User: The target is a chloroplastic-like pentatricopeptide repeat-containing protein from Salvia divinorum, possibly just one domain of it.

Target sequence: MANKGCLPDVVTYTVLIAALCEEGRMGEAKDMMTQMANKGCLPNSVTYNVFVQGLLKRNKTDDAILLLKEMDARGGCTLNATTILMLSEPLRREGKDSVIFDVVIKLLPKKV

Starting nanobody: EVQLAESGGGLVEPGGSLRLSCAASGRISSVYIEGWGRQAPGKQRELVATIINGEEAAYVDSVKGRFTISRDNAKNTVYLQMNSLKPEDTAVYYCNALGRLSSGRYENSWGQGTQVTVSS

Co-folded model of the target and the binder:
């Protein structure tokens, strides 16, 4: 029977968000992230890391900080090393590294 | 204050290798993120490699596949193995650590630097 609505999964949404970021369409990427959450498809660590990296590549440092705070508030997601590497120079350059250290540390993978 | 001491720099021919070391000491209780930055003449310092909790590493594209960051927990020392060196890699290399001081504060610290020169 009929198309049951195979909703895009988290991977599909994340690929679309990455593509929008690559095209500089950051507002649409944010709308996509909101859409996936509203449909009960919660962003995961990959989704957040992709979007933070996209914002940083476009020098949207303030927006990246806001997204990191959202990531922390949601819980259960961690930053990967690529995102950490990309964060350090922009935050240091803008004098914001001390403001966000607590959030970044909360978002690190657990030690084994 | 965290004290970071770099060593291992020097003069090398293109295609050569160097291994940088960074020993951490001082009033630090935890280290979460470590890295290596470099500052070429007339440029700002930029982080080129980072390692989280001594395990997950990442690199900028210009050094990926040539440089390897690693950590020896027993010696509290971070290494940067640099292979296939190019004249463009000539810079002062600084180690970097984000850690928690004994006082409970977080601090992002840099070492004094070690010169790497790749002669053309």
């Amino acid at each position: 029977m009929a198309n049951k609505g195979c909703l895009p999964d988290v991977v599909t949404y994340t690929v679309l968000i990455a593509a929008l970021c690559e095209e500089g369409r950051m507002g649409e990427a944010k709308d996509m992230m909101t859409q996936m959450a509203n449909k009960g498809c919660l962003p995961n660590s990959v989704t957040y890391n992709v979007f933070v990296q996209g914002l940083l590549k476009r020098n949207k440092t303030d927006d990246a900080i806001l997204l990191l705070k959202e990531m922390d508030a949601r819980g259960g997601c961690t930053l990967n090393a690529t995102t950490i590497l990309m964060l350090s120079e922009p935050l240091r350059r803008e004098g914001k590294d001390s403001v966000i250290f607590d959030v970044v540390i909360k978002l690190l993978p657990k030690k084994v | 204050e965290v004290q970071l001491a770099e060593s291992g720099g020097g003069l090398v021919e293109p295609g050569g290798s160097l291994r940088l070391s960074c020993a951490a000491s001082g009033r630090i209780s935890s280290v979460y993120i470590e890295g290596w930055g470099r500052q070429a003449p007339g440029k700002q310092r930029e982080l080129v490699a980072t390692i989280i909790n001594g395990e997950e590493a990442a690199y900028v594209d210009s050094v990926k596949g040539r440089f390897t960051i690693s950590r020896d927990n027993a010696k509290n020392t971070v290494y940067l193995q640099m292979n296939s060196l190019k004249p463009e890699d000539t810079a002062v290399y600084y180690c970097n650590a984000l850690g928690r001081l004994s006082s409970g504060r977080y601090e992002n610290s840099w070492g004094q630097g070690t010169q790497v020169t790749v002669s053309s």

How does this design sit?

Reply: All structures and outcomes here are computed, and none is measured. Numbering is sequential along each chain, with no antibody scheme.

The binder's L47 and CDR2 residues T50, I52, E56 and A58 cover the target's helical patch of A81, I84 and L85. Binder N53 hydrogen-bonds to the backbone of target P109. In CDR1, Y32 and I33 meet target L108, while CDR3 residues L98, Y106 and N108 lie along target F101, D102 and I105.

User: What do Y106->A and N108->Y do in the binder?

Reply: Computed binding goes up, and this becomes the working design. Binder N108 touches only target F101, whereas the larger tyrosine also reaches L91 and R92 and hydrogen-bonds to S88. Alanine at binder 106 trades target D102 and I105 for F101, and binder R100 gains a salt bridge to target D102. Either mutation could be responsible.

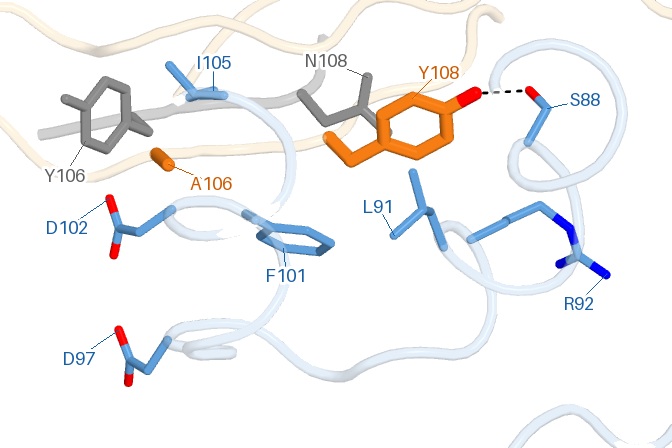
N108->Y and Y106->A near target S88, R92, F101 and D102, with old side chains gray, new ones orange and target residues blue. Here and below, any dashes link polar atoms that lie close in one sampled model; only those that persist from model to model count as bonds in the text.

User: What about T50->I with Y108->Q?

Reply: Computed binding goes down, so neither is kept. Isoleucine meets the same target residues as threonine: A81, I84 and L85. Glutamine holds none of the tyrosine's contacts, and binder L47 loses target L85 and S88. The lost contacts at binder 108 are the likelier cause.

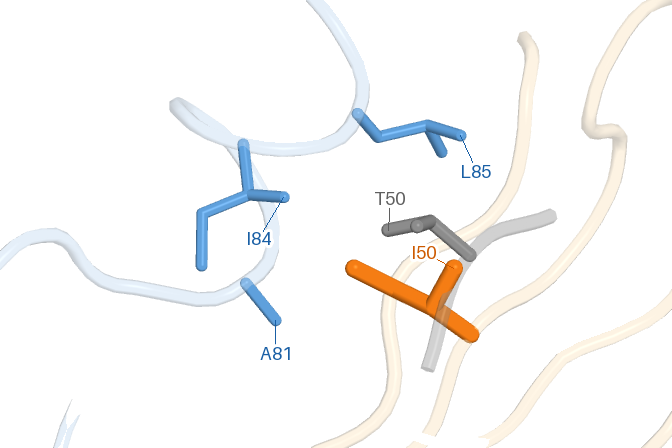
T50->I beside target A81, I84 and L85.

User: And Y59->F with E107->D?

Reply: Computed binding holds about level, and the working design stays. Either ring at binder 59 only grazes target L85. Binder E107 brushes target F101, and the shorter aspartate has no lasting contact. Both positions seem peripheral enough to tolerate conservative changes.

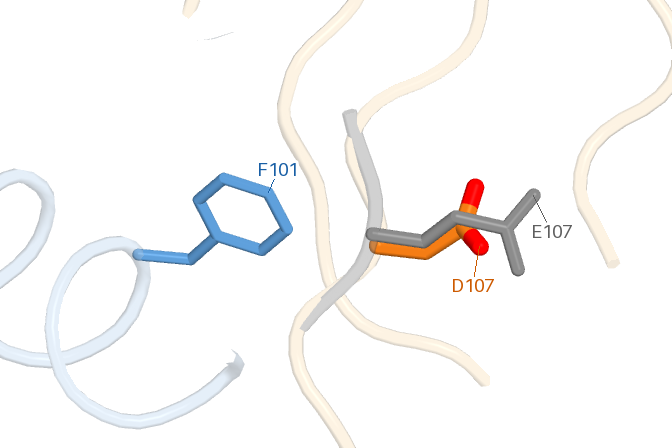
E107->D near target F101.

User: What happens with Y59->V and Y108->F?

Reply: There is little change in computed binding, and neither is adopted. Valine skims target L85 as tyrosine does. Phenylalanine loses the hydrogen bond to target S88 but still lies against S88, L91, R92 and F101, suggesting that the hydroxyl adds little.

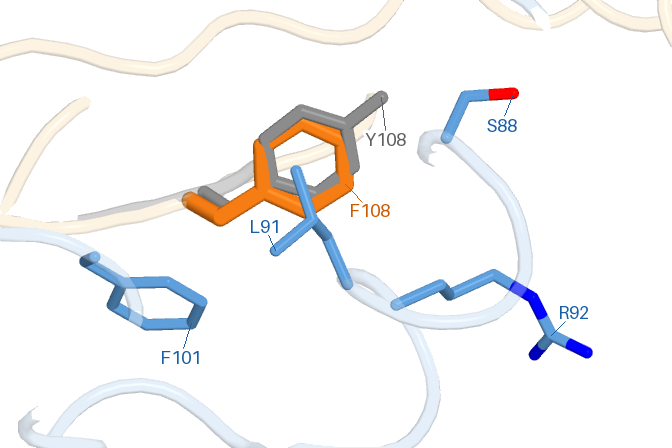
Y108->F among target S88, L91, R92 and F101.

User: How about G54->N and Y108->D?

Reply: Computed binding goes up, and both enter the working design. Aspartate gives up target S88 and L91, keeps F101 and forms a salt bridge with R92, so charge pairing may replace the ring's broad contact. Asparagine rests against target P109, where glycine has no stable contact. Binder I52 also gains target P109, and binder N53 gains target L108. The credit cannot be split.

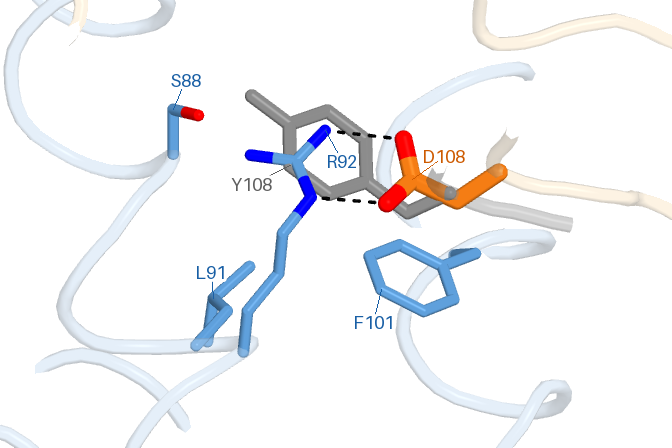
Y108->D near target S88, L91, R92 and F101.

User: What do A57->Y, A58->Y, Y59->D and D108->N give?

Reply: Computed binding goes down sharply, and all are discarded. The variant has no reliable placement, so its contacts are unknown. In the working design, binder 57 and 59 are marginal, but A58 nestles against target A81, T82 and L85, where tyrosine may not fit. Asparagine also removes the charge that pairs with target R92.

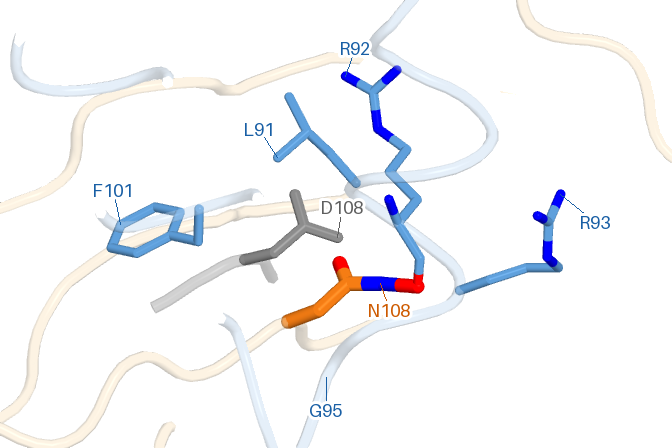
D108->N near target L91, R92 and F101.

User: And T50->I, Y59->H, L98->R and S102->L?

Reply: With these, computed binding goes up, and all are carried forward. Arginine at binder 98 gives up target I105, keeps F101 and forms a salt bridge with D97. There is possible repulsion too, with binder R98 near target R92 and binder D108 near target D97.

Isoleucine at binder 50 adds target I84 to the A81 and L85 that threonine now touches, a good match for a nonpolar patch. Binder H59 still only grazes target L85, and binder 102 has no lasting contact before or after. The new salt bridge and packing are plausible contributors, though neither is isolated.

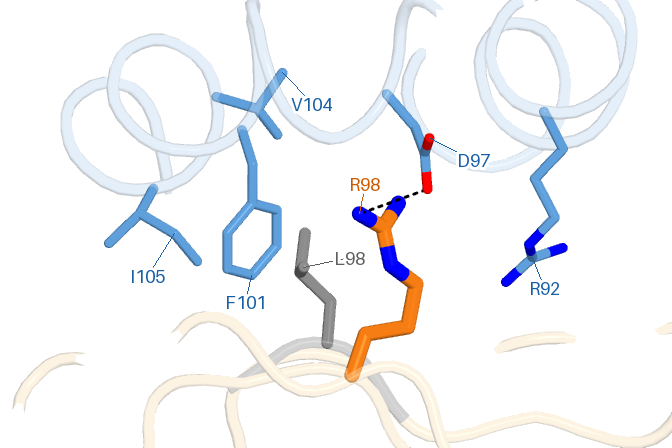
L98->R near target R92, D97, F101 and I105.

User: What about I50->T, N53->G, R98->L and G99->V?

Reply: Computed binding goes down a long way, so the working design stands. Threonine retains only target L85. Leucine regains target I105 but loses the salt bridge to D97. Glycine at binder 53 loses target L108 and the hydrogen bond to P109, merely brushing K111. Valine loses G99's faint touch on target F101. These losses may add up.

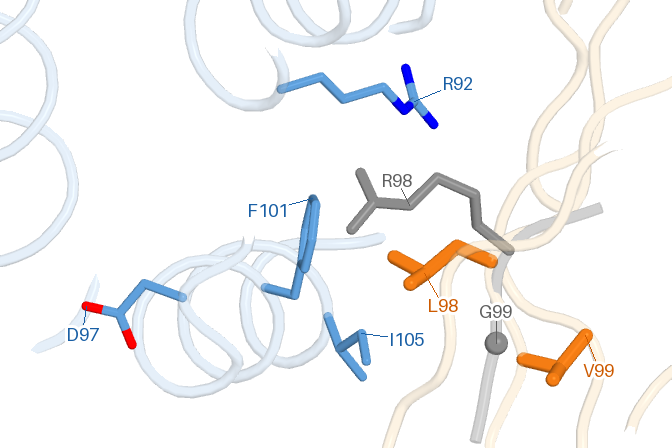
R98->L and G99->V near target R92, D97, F101 and I105.

User: How do E56->M and R98->F fare?

Reply: Computed binding goes down steeply, and both are dropped. Binder E56 lies against target N80 and A81 and hydrogen-bonds to the A81 backbone, while methionine touches P109 instead. Phenylalanine meets target L91 and F101 but cannot pair with D97. The new nonpolar contacts apparently fail to replace the polar ones.

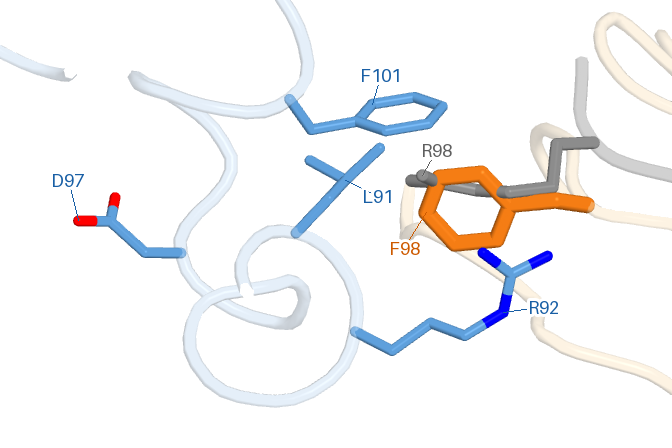
R98->F near target L91, R92, D97 and F101.

User: And I50->E, A58->G, G99->L and D108->M?

Reply: Computed binding goes down heavily, and none is retained. No dependable complex emerges, so the explanation rests on the old contacts. Glutamate would put a charge against the target's nonpolar A81, I84 and L85, glycine removes A58's methyl from that patch, and methionine cannot form the salt bridge with target R92. Leucine adds bulk near target F101.

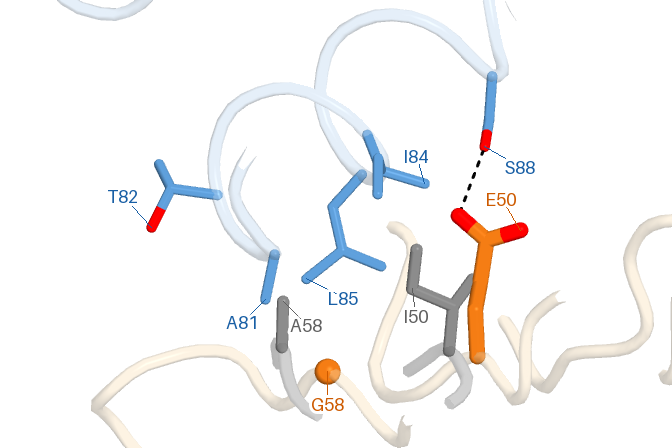
I50->E and A58->G beside target A81, T82, I84 and L85.

User: What do Y32->K and I50->W do?

Reply: Again computed binding goes down by a wide margin, leaving the working design unchanged. The variant's position on the target is uncertain. Lysine replaces a ring that covers target I105 and L108 with a flexible, charged chain, and tryptophan may be too large for isoleucine's place against target A81, I84 and L85.

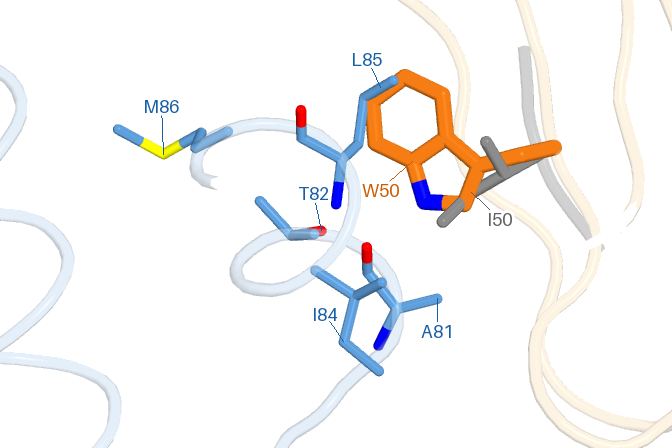
I50->W laid onto the earlier design's pose, near target A81, I84 and L85.

User: What about N54->E, A58->S, R98->N and G99->L?

Reply: Computed binding goes down greatly, and the set is rejected. Glutamate trades target P109 for a salt bridge with K111. Serine hydrogen-bonds to target T82 but loses L85, and leucine reaches target F101 and I105. Asparagine holds none of R98's contacts. The binder also shifts, with its Y32 leaving target I105 and its I52 leaving target I84. The new bonds seem not to repay these losses.

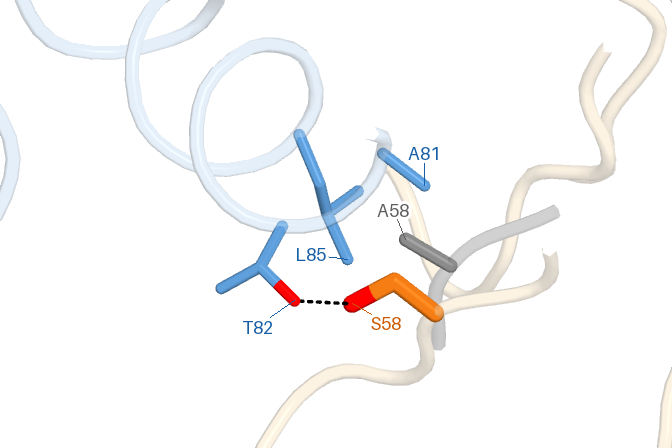
A58->S beside target A81, T82 and L85.

User: And A58->L with A106->I?

Reply: Computed binding goes down markedly, so both alanines stay. No trustworthy arrangement is predicted. Binder A58 sits against target A81, T82 and L85, and binder A106 against target F101. Crowding at 58 is plausible. Size alone is a weaker argument at 106, which holds tyrosine in the starting design.

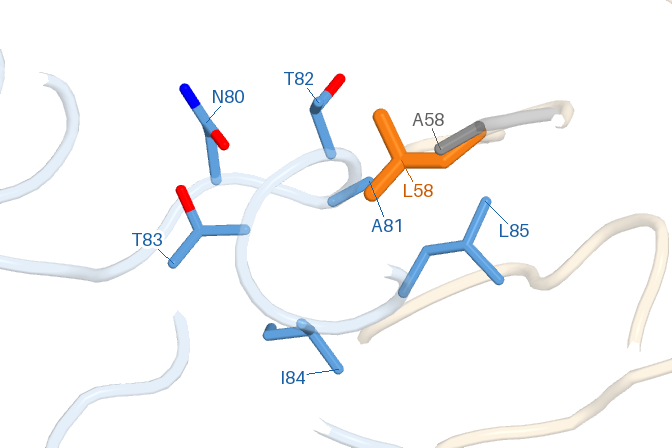
A58->L laid onto the earlier design's pose, near target A81, T82 and L85.

User: What happens with N53->D and H59->W?

Reply: Computed binding goes down substantially, and neither is kept. Aspartate touches target K111 but loses L108 and the hydrogen bond to the P109 backbone. Unlike asparagine, its side chain cannot donate to a backbone carbonyl, which may explain the loss. Tryptophan only skims target L85, as histidine does, so its contacts reveal no effect.

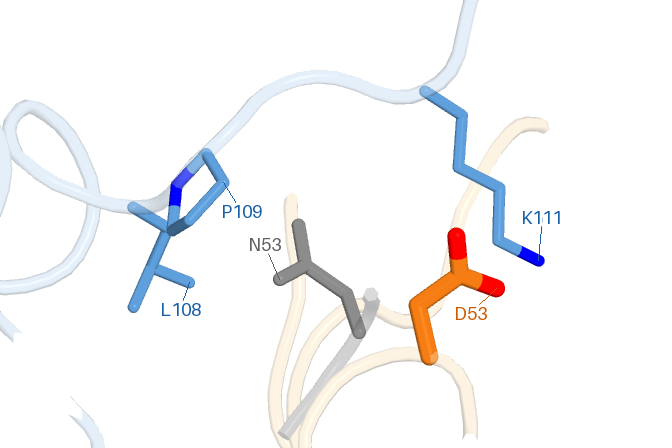
N53->D near target L108, P109 and K111.

User: How about I33->V, A57->G, R98->T and D108->P?

Reply: Here computed binding goes down sharply, and the working design stays. The variant cannot be placed with confidence. Threonine and proline remove the charges that pair with target D97 and R92, a likely cost. Valine shortens a side chain touching target I84, while glycine replaces one that only brushes target A81.

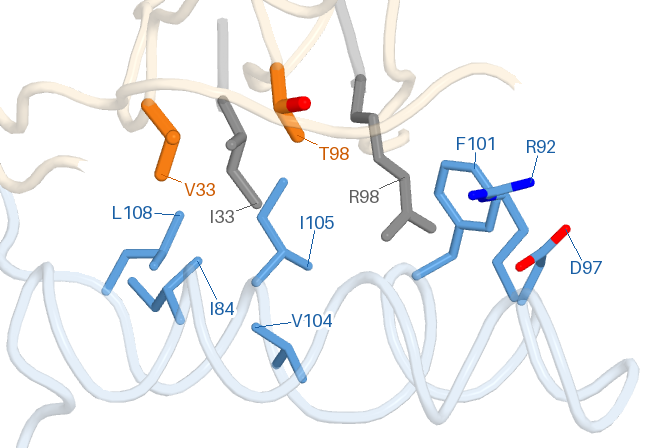
R98->T and I33->V near target I84, R92, D97 and F101.

User: And N54->I, E56->M, A58->M and H59->W?

Reply: Computed binding goes down a long way, and none carries forward. With no reliable complex, the causes are guesses. Methionine at binder 56 lacks the carboxylate suited to bonding with target A81's backbone, and at 58 it may crowd target A81, T82 and L85. The other mutations alter a contact with target P109 and a marginal one with L85.

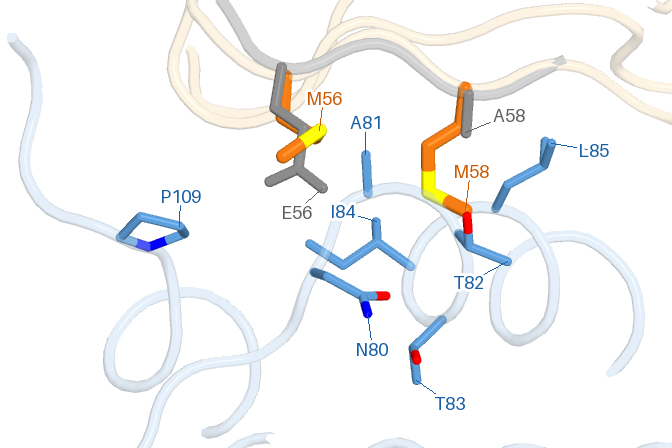
E56->M and A58->M laid onto the earlier design's pose, near target N80, A81, T82 and L85.

User: What do N53->G and G99->A give?

Reply: Computed binding goes down steeply, and both are set aside. Glycine at binder 53 makes a backbone hydrogen bond to target K111 but loses L108 and the bond to P109. Alanine loses G99's slight contact with target F101. Losing the asparagine is a plausible cause, though alanine could also restrict the shape of CDR3.

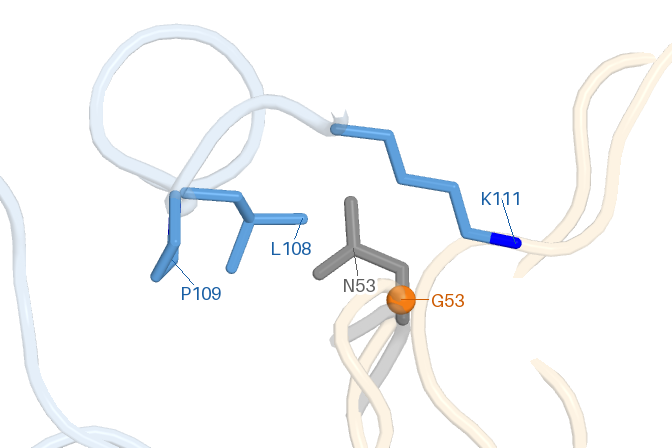
N53->G near target L108, P109 and K111.

User: Which design is best overall?

Reply: It is the working design from the seventh step, with a confidently predicted interface and computed binding far above the start. It carries T50->I, G54->N, Y59->H, L98->R, S102->L, Y106->A and N108->D.

Final sequence: EVQLAESGGGLVEPGGSLRLSCAASGRISSVYIEGWGRQAPGKQRELVAIIINNEEAAHVDSVKGRFTISRDNAKNTVYLQMNSLKPEDTAVYYCNARGRLLSGRAEDSWGQGTQVTVSS

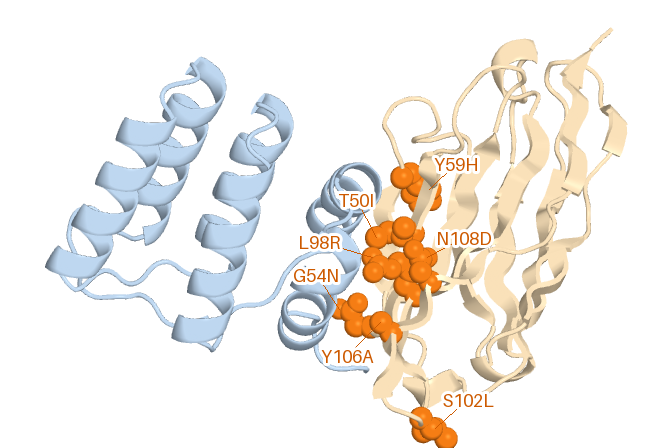
The whole final complex, with the target pale blue, the binder pale orange and side chains that differ from the start as orange spheres.

User: So what does this target want from a binder?

Reply: The predictions favor a close nonpolar fit over target A81, I84 and L85, supplied by binder I33, L47, I50, I52 and a small A58, with Y32 covering target I105 and L108. Around it, they favor binder N53 and E56 hydrogen-bonding to the backbone of target P109 and A81.

In CDR3 they favor complementary charges: binder R98 for target D97, binder R100 for target D102 and binder D108 for target R92. An aromatic ring at binder 108 also serves in earlier designs, and binder 59 accepts several side chains.

The predictions disfavor designs with bulk at binder 58, tryptophan or glutamate at 50, replacements for N53, E56 or G99, or loss of the salt bridges. Because every step combines mutations, these preferences remain inferences about each position.